Client: The target is the phosphatidylinositol transfer protein N-terminal domain-containing protein from Meloidogyne.

Target sequence: MINAISHTTPQLVGAALFACSSTLQTPDAMLVREYRIVMPMTTAEFQIGRAFAYMETARKQTHKGEGVQIVQDEPFDNIPLCHGRYNEGQFTHKIYHLRSKIPSFVRPFVPNGLTRIHEHSWNSFPYLLTELYAPEWDENREKFSIRFETLCVGDNRGKDENALGLGSDMLKRREIVKMNIGEDNTNFRSKRAKRGPLVGNWQEKCKPCMCVYKVVTVNVRTHFPGAEKLVELEHRKINFKFHQQIFTSIDNWFGLTWDEVREQEVQLRTELDTQRAASLVTASSR

Starting minibinder: KRKLTKKEREKVEAALDFLEAFLSIFSGDGGDFSELREELREKAENGNPEEVLEVIADFFREFF

Structure prediction before any mutation:
């Protein structure tokens, strides 16, 4: 009885608590996490492996793109990103439709205007910027705004103090999280790439090497105490598992060209778009 | 410990479906929530399913 109460709330809600931290109460307060993830590969390999792992994960998800509307998916040019270092790539605008998925016992607590979450994503590899917001509930982004900045740096072991060029205020607020994807998986060895196992001082010794610098910024006003700590634990677990999967699946994607991976990605998107169209029609007819 | 009734299982799975759908929006680089789902499902099966549902409901109540 006591165990369920004391352990259930802190442990049950992972990445969503990441978005719900009550520590963001003041105008100057933002949750800032900088993840540093050394990977035993080149950035070109990582680009392919990340796309492959993302597709594997998407195929396993219970809702395989249901309720996701792609509003825009187009190239962009002359949009300065990361202090002008990147200015072209692929822009995506998605809307996540949540209304039909809300269980009846949860529905009283979900504002009507928060049934659609918008995502803007600017992909200018090795840089990626994603912003999440809910304009129908929070027009001015005062209650809810989440931003992901990712930079992949080749020949790098996570020792660049400010890879993303954060301003002094952000540097002061950030907490650095260094991830060792070799933890809990000391037996995996790639036959095709002849890499691993990731043991000992592998982060300092692996060749090739690169580091993923991922800065997550959360500006959310909530009243949920301890949410930040829960978000940290679950988000770290998700990021750890995903990046570990990129490496442990390397024999499945090593040797693929970008064109080959891109073709698989386009095929999967077509399948998900068919599912999205069917789910949106079903939801609207109800 | 005990097997969930059909109604309890349906309610638990619907709650987990929604939690996953919501959380996956915020995961960034492809969240995999299978471990979280199994952990919560096991807690419902081995203990008190209503408590798991209440925690999920409380999360959304406080989030919004």
């Amino acid at each position: 009885m006591i165990n369920a109460i004391s352990h259930t709330t802190p442990q049950l809600v992972g990445a969503a608590l990441f978005a719900c931290s009550s520590t963001l109460q003041t105008p100057d307060a933002m949750l800032v996490r900088e993840y540093r993830i050394v990977m035993p590969m080149t950035t070109a390999e990582f680009q392919i492996g990340r796309a492959f792992a993302y597709m594997e994960t998407a195929r396993k998800q219970t809702h395989k793109g249901e309720g996701v509307q792609i509003v825009q998916d187009e190239p962009f040019d002359n949009i300065p990103l990361c202090h002008g270092r990147y200015n072209e790539g692929q822009f995506t605008h998605k809307i996540y439709h949540l209304r039909s998925k809300i269980p009846s016992f949860v529905r009283p607590f979900v504002p009507n205007g928060l049934t659609r979450i918008h995502e803007h994503s600017w992909n200018s590899f090795p840089y990626l910027l994603t912003e999440l917001y809910a304009p129908e509930w929070d027009e001015n982004r005062e209650k809810f705004s989440i931003r992901f900045e990712t930079l992949c740096v080749g020949d790098n072991r996570g020792k660049d103090e400010n890879a993303l060029g954060l301003g002094s205020d952000m540097l002061k607020r950030r907490e650095i999280v260094k991830m060792n994807i070799g933890e809990d998986n000391t037996n995996f060895r790639s036959k095709r790439a002849k890499r691993g196992p990731l043991v000992g001082n592998w982060q300092e010794k692996c060749k090739p090497c690169m580091c993923v610098y991922k800065v997550v910024t959360v500006n959310v006003r909530t009243h949920f105490p301890g949410a930040e700590k829960l978000v940290e634990l679950e988000h770290r677990k998700i990021n750890f598992k995903f990046h570990q999967q990129i490496f442990t699946s390397i024999d499945n994607w090593f040797g693929l060209t970008w064109d080959e991976v891109r073709e698989q990605e386009v095929q999967l998107r077509t399948e998900l778009d068919t599912q999205r169209a069917a789910s949106l029609v079903t939801a609207s007819s109800r | 410990k005990r097997k969930l009734t059909k109604k309890e299982r349906e309610k638990v799975e619907a709650a987990l479906d929604f939690l996953e759908a919501f959380l996956s929006i915020f995961s960034g680089d492809g969240g995999d929530f299978s471990e979280l789902r199994e952990e919560l499902r096991e807690k419902a099966e081995n203990g008190n399913p209503e408590e798991v549902l209440e925690v999920i409901a409380d999360f959304f109540r406080e989030f919004f």

All structures and binding outcomes here are computed predictions, not measurements.

Would swapping the starting binder for the I25Y variant improve our hit?

Consultant: No, it is a predicted setback. Binder I25, in the first helix, rests against target Y96, L98, I117 and L132. With tyrosine, the binder has no reliable placement, perhaps because the larger, polar-tipped ring fits this hydrophobic patch poorly. The starting design remains the parent sequence.

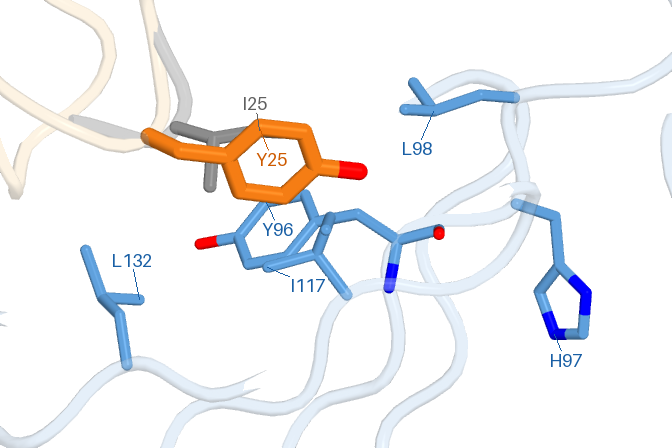
I25Y overlaid on the parent's pose near target Y96, L98, I117 and L132, with the old side chain gray, the new one orange and target residues blue. Throughout, dashed lines are the polar contacts of just the one model drawn; the description keeps to bonds found in a majority of the models.

Client: Any binding penalty from G28N?

Consultant: None; it is a predicted bonus. This loop glycine only grazes target F148. Asparagine packs against target F148 and K214 and hydrogen-bonds to T130 and K214, so its amide seems to reach polar partners that glycine cannot. Binder D29 also gains a salt bridge to target R50. G28N joins the parent sequence.

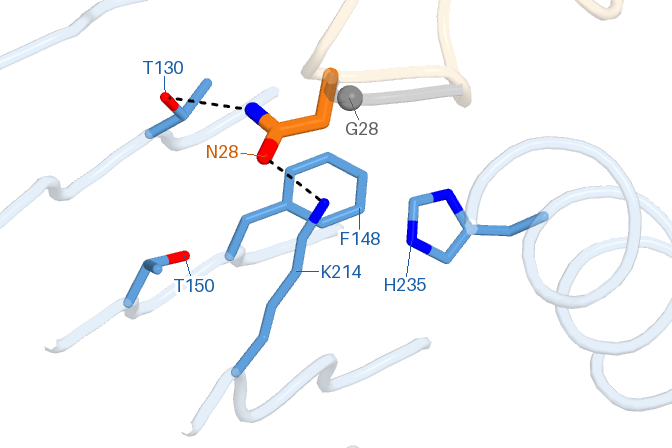
G28N with target T130, F148 and K214.

Client: Would E62N be worth keeping for binding purposes?

Consultant: Not especially; predicted binding barely changes. Binder E62, in the third helix, skims target T222, F224 and A227, while asparagine settles against F224. The charge appears dispensable, but the mutation is not carried forward here.

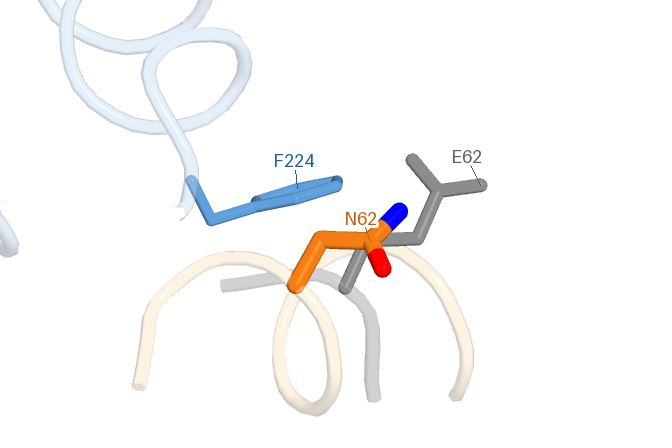
E62N beside target F224.

Client: Would you call the F26S variant a stronger or weaker binder?

Consultant: Weaker, by prediction. Binder F26, in the first helix, contacts target F144, I146 and V231, with a backbone hydrogen bond to H235. The serine variant has no dependable pose; a small hydroxyl side chain probably cannot cover that greasy surface. F26 stays.

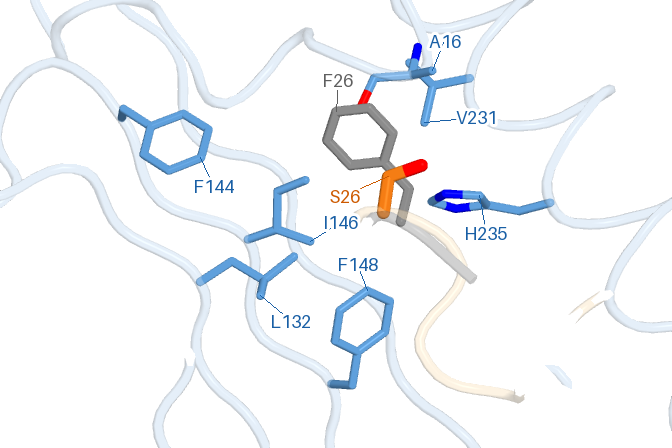
F26S among target F144, I146, V231 and H235.

Client: Does G30I give the target a stronger partner than the parent sequence?

Consultant: Yes, a stronger predicted partner. The loop glycine hardly reaches target Y54, T57, I238 and F242, whereas isoleucine nestles against Y54, I238 and F242, plausibly filling hydrophobic space. Binder D29 trades its salt bridge with target R50 for a hydrogen bond to Y96, and binder N28 loses its bond to target T130 and its packing against K214. G30I is carried forward.

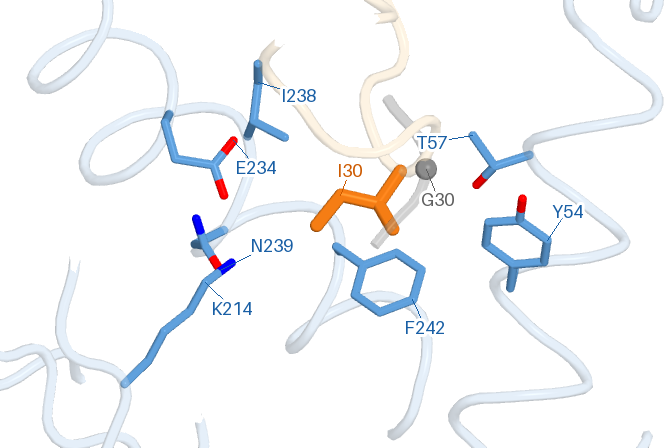
G30I with target Y54, T57, I238 and F242.

Client: True or false: S27N would outperform the parent sequence.

Consultant: False, it is expected to underperform, so it is dropped. At the end of the first helix, both side chains touch target I238. Asparagine adds a hydrogen bond to target H235, but binder D29 loses its bond to target Y96. The new contact may come at the neighboring loop's expense.

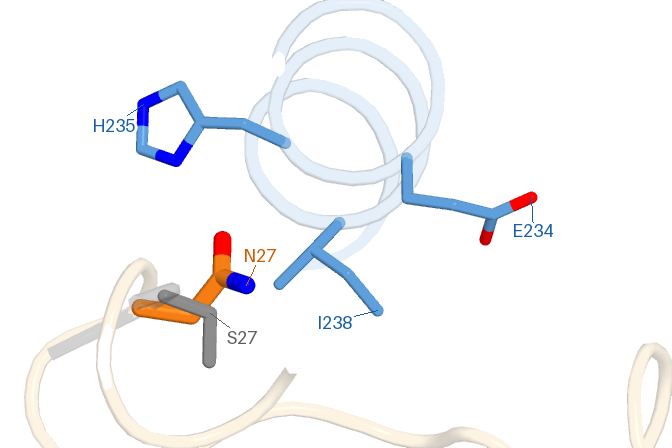
S27N near target E234, H235 and I238.

Client: Would switching to the D17P variant improve our hit?

Consultant: No, it is a large predicted setback. Binder D17 lies against target H63, and with proline no convincing complex emerges. Proline lacks the backbone amide hydrogen that a helix uses, so it likely distorts the first helix. D17 stays.

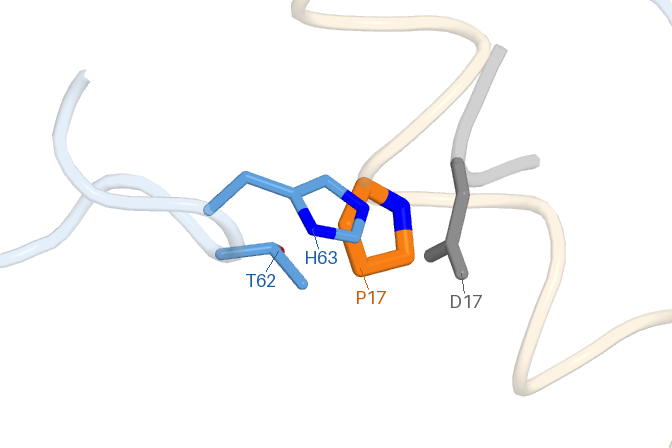
D17P overlaid on the parent's pose near target T62 and H63.

Client: Any binding penalty from F26E?

Consultant: Yes, a heavy predicted penalty. In the current parent sequence, F26 sits among target L132, F144, I146 and L230; the glutamate variant cannot be placed reliably. Burying a charge there is presumably even costlier than introducing serine. The mutation is discarded.

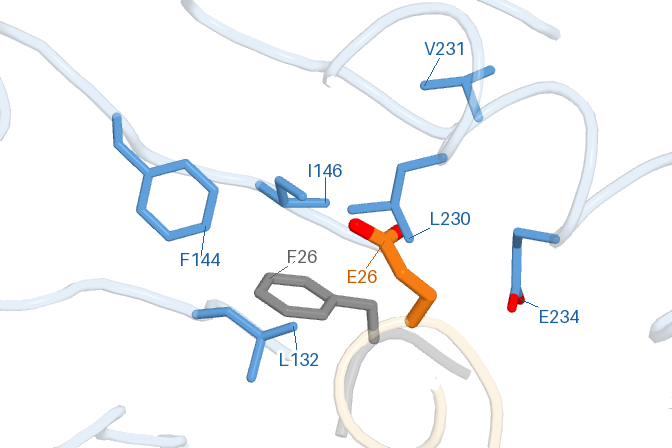
F26E overlaid on the parent's pose among target L132, F144, I146 and L230.

Client: If L53R were adopted, would it be worth keeping?

Consultant: No, modelled binding declines. Leucine and arginine both reach target F105 from the third helix, though a charged residue may suit that ring less well. Elsewhere, the binder gains contacts with target H235 and K214, including a salt bridge, while binder D29 loses target Y96 and binder I30 loses target I238, so the cause is uncertain.

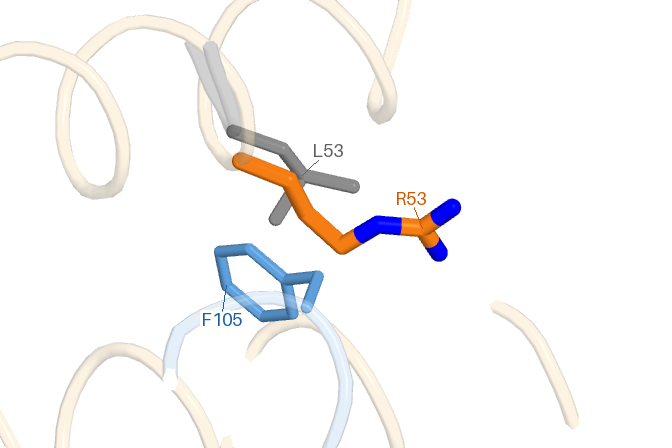
L53R beside target F105.

Client: Does G31A make a stronger or weaker binder?

Consultant: Neither; the prediction is comparable to before. The loop glycine brushes target T57, Q61 and I238. Alanine packs against I238 and makes a backbone hydrogen bond to Q61. Neighboring binder residues gain contacts with target T130 and K214 but lose others with Y96 and I238, possibly an even trade. G31 stays.

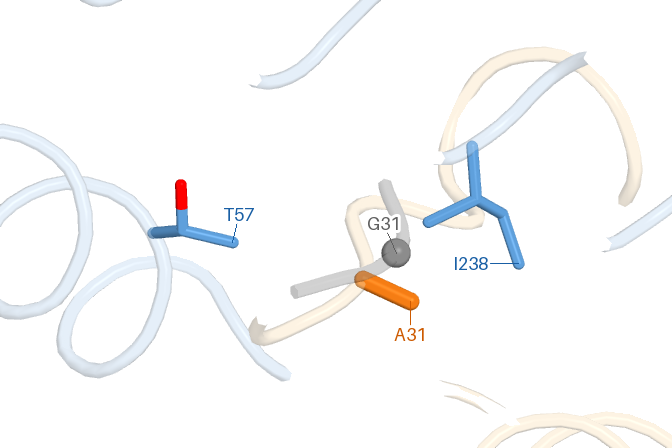
G31A with target T57 and I238.

Client: Does A15G give the target a stronger partner?

Consultant: Yes, a far stronger one in the prediction. Binder A15, in the first helix, presses on target F105, while glycine only skims P103 and F105. The binder shifts: its I56 now meets target F105, and its I25 leaves target L98. Removing the methyl may allow better seating, although the contacts do not explain so large a gain. A15G enters the parent sequence.

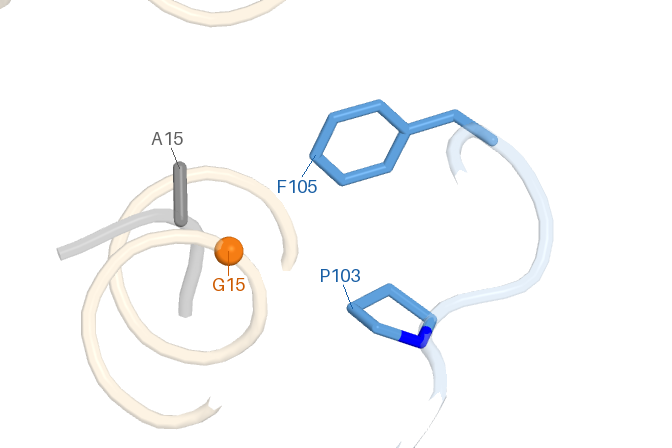
A15G near target P103 and F105.

Client: True or false: the variant with D29L, R61D and E62K would outperform the parent sequence.

Consultant: False, it is predicted to underperform badly, with no trustworthy pose, and is set aside. Binder D29 forms a salt bridge with target K94 and a hydrogen bond to Y96, despite the like-charged E119 nearby; leucine's side chain can make neither. Binder R61 lies against target F109, which a short aspartate may miss, and binder E62 just grazes target F224. No single mutation can be blamed.

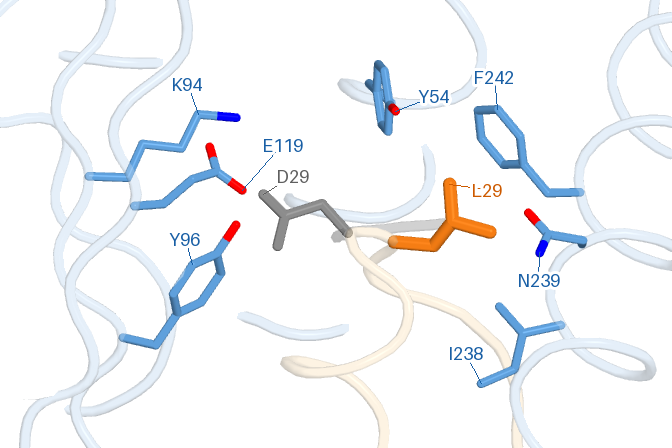
D29L near target K94, Y96 and E119.

Client: Would a variant combining N28H, V55A and R61K improve our hit?

Consultant: No, it is computed to be a lateral change. Binder H28 keeps asparagine's contact with target F148 and adds packing and a hydrogen bond with T130. Binder A55 touches target P10, where valine has no steady partner, and binder K61 retains target F109. The pose shifts, bringing the binder's terminal phenylalanines against target F224 and, for binder F63, target L230. These extra contacts bring no evident benefit, so the parent sequence stands.

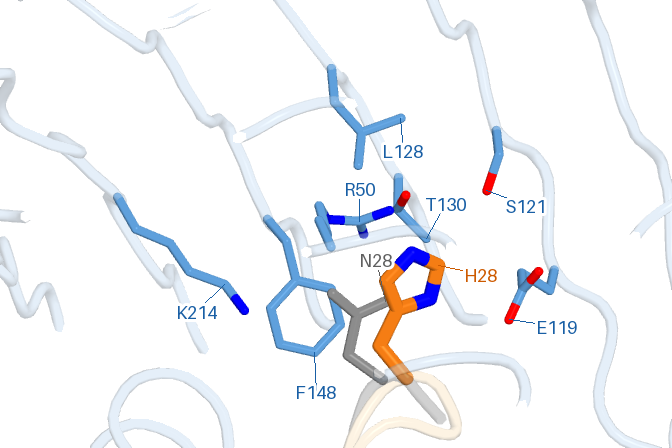
N28H with target T130, F148 and K214.

Client: Any binding penalty from L4M?

Consultant: None predicted, and no bonus either. Neither residue steadily contacts the target from the binder's opening loop, although the pose moves and binder F64 picks up target F224. L4 stays.

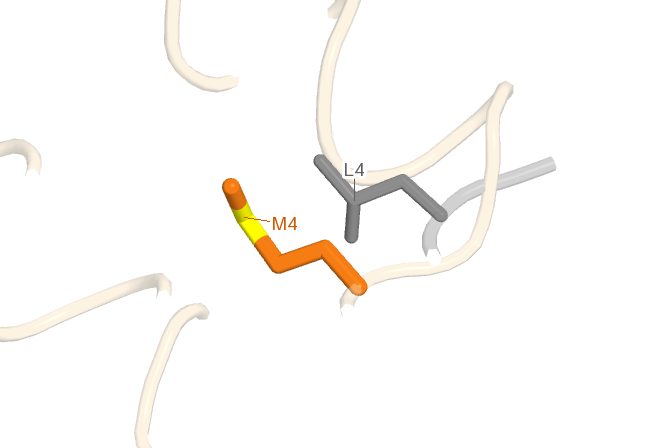
L4M, with no target residue close enough to draw.

Client: Would P49A be worth keeping?

Consultant: Not especially; computed binding hardly moves. Neither proline nor alanine engages the target from this third-helix position. A shifted pose adds contacts with target L230 and G226 and a salt bridge from binder E62 to target K229, without apparent advantage. P49 stays.

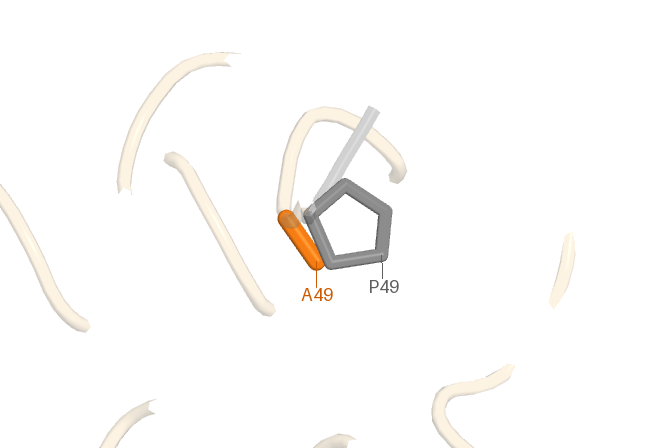
P49A, with no target residue near enough to show.

Client: Is the V55I variant a stronger or weaker binder?

Consultant: Neither; it is predicted to be comparable. Both branched side chains lack a steady target contact from the third helix, so the added carbon probably has little to do. V55 stays.

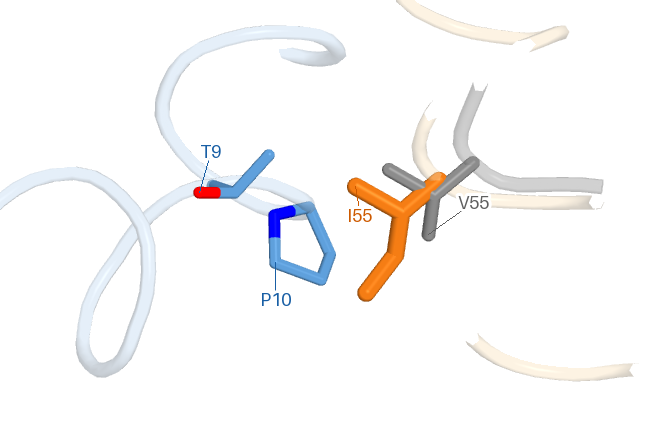
V55I with target T9 and P10.

Client: Do F26M, R61K and E62N together give the target a stronger partner?

Consultant: Yes, a stronger predicted partner, in a shifted pose, and all three are kept. Binder F26 contacts target I117, L132, F144 and I146; methionine retains only F144 and the backbone hydrogen bond to H235. Unlike serine or glutamate it is hydrophobic, and its flexibility may help. Binder K61 preserves the contact with target F109, while binder position 62 now brushes target A227 instead of F224. E62N alone is neutral in an earlier parent sequence, and R61K appears in a neutral combination, but nothing isolates F26M, so credit belongs to the set.

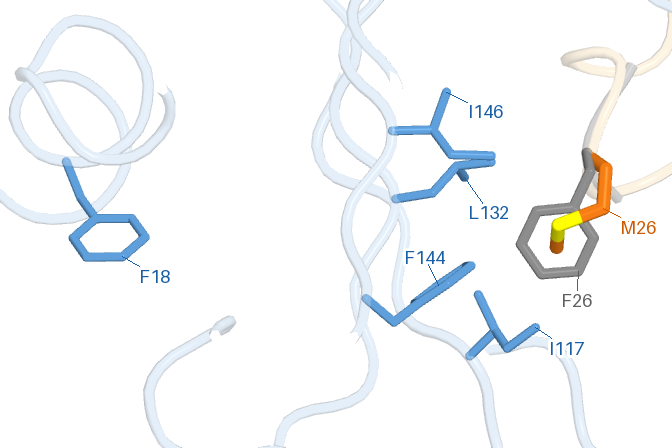
F26M among target I117, L132, F144 and I146.

Client: Which design is best overall, and what does this target want?

Consultant: That last variant, carrying A15G, F26M, G28N, G30I, R61K and E62N, is predicted to bind far better than the start, with a confidently modelled interface.

Final sequence: KRKLTKKEREKVEAGLDFLEAFLSIMSNDIGDFSELREELREKAENGNPEEVLEVIADFFKNFF

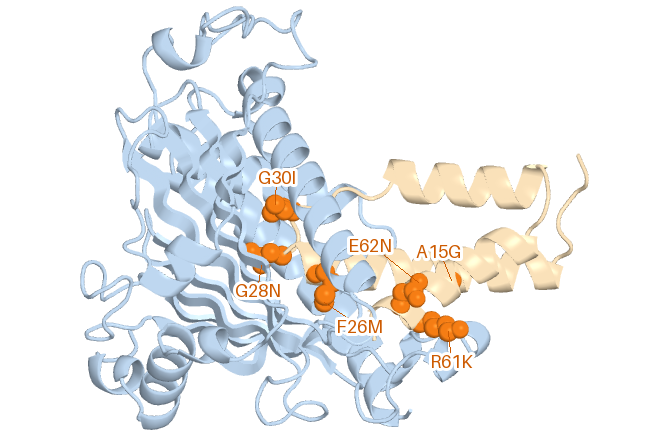
The final complex, with the target pale blue, the binder pale orange and side chains that differ from the start as orange spheres.

Consultant: The predictions favor a hydrophobic face on the binder's first helix: F18 against target L98, I102 and P103, isoleucine at 25 against target Y96 and I117, and methionine or phenylalanine at 26 against target F144. They prefer glycine to alanine at 15, near target F105.

In the binder's loop, they favor asparagine at 28 beside target F148, and isoleucine at 30 against target Y54, I238 and F242. A hydrogen-bonding aspartate at 29, facing target Y96, looks worth preserving, though it is never mutated alone. Farther along, binder L53, I56, A57, F60 and F64 supply nonpolar cover for the target's stretch from F105 to L114.

They disfavor proline at binder position 17, tyrosine at 25, serine or glutamate at 26, asparagine at 27, arginine at 53, and D29L, R61D and E62K together. The single mutations at 4, 31, 49, 55 and 62 make little predicted difference, even when they add contacts.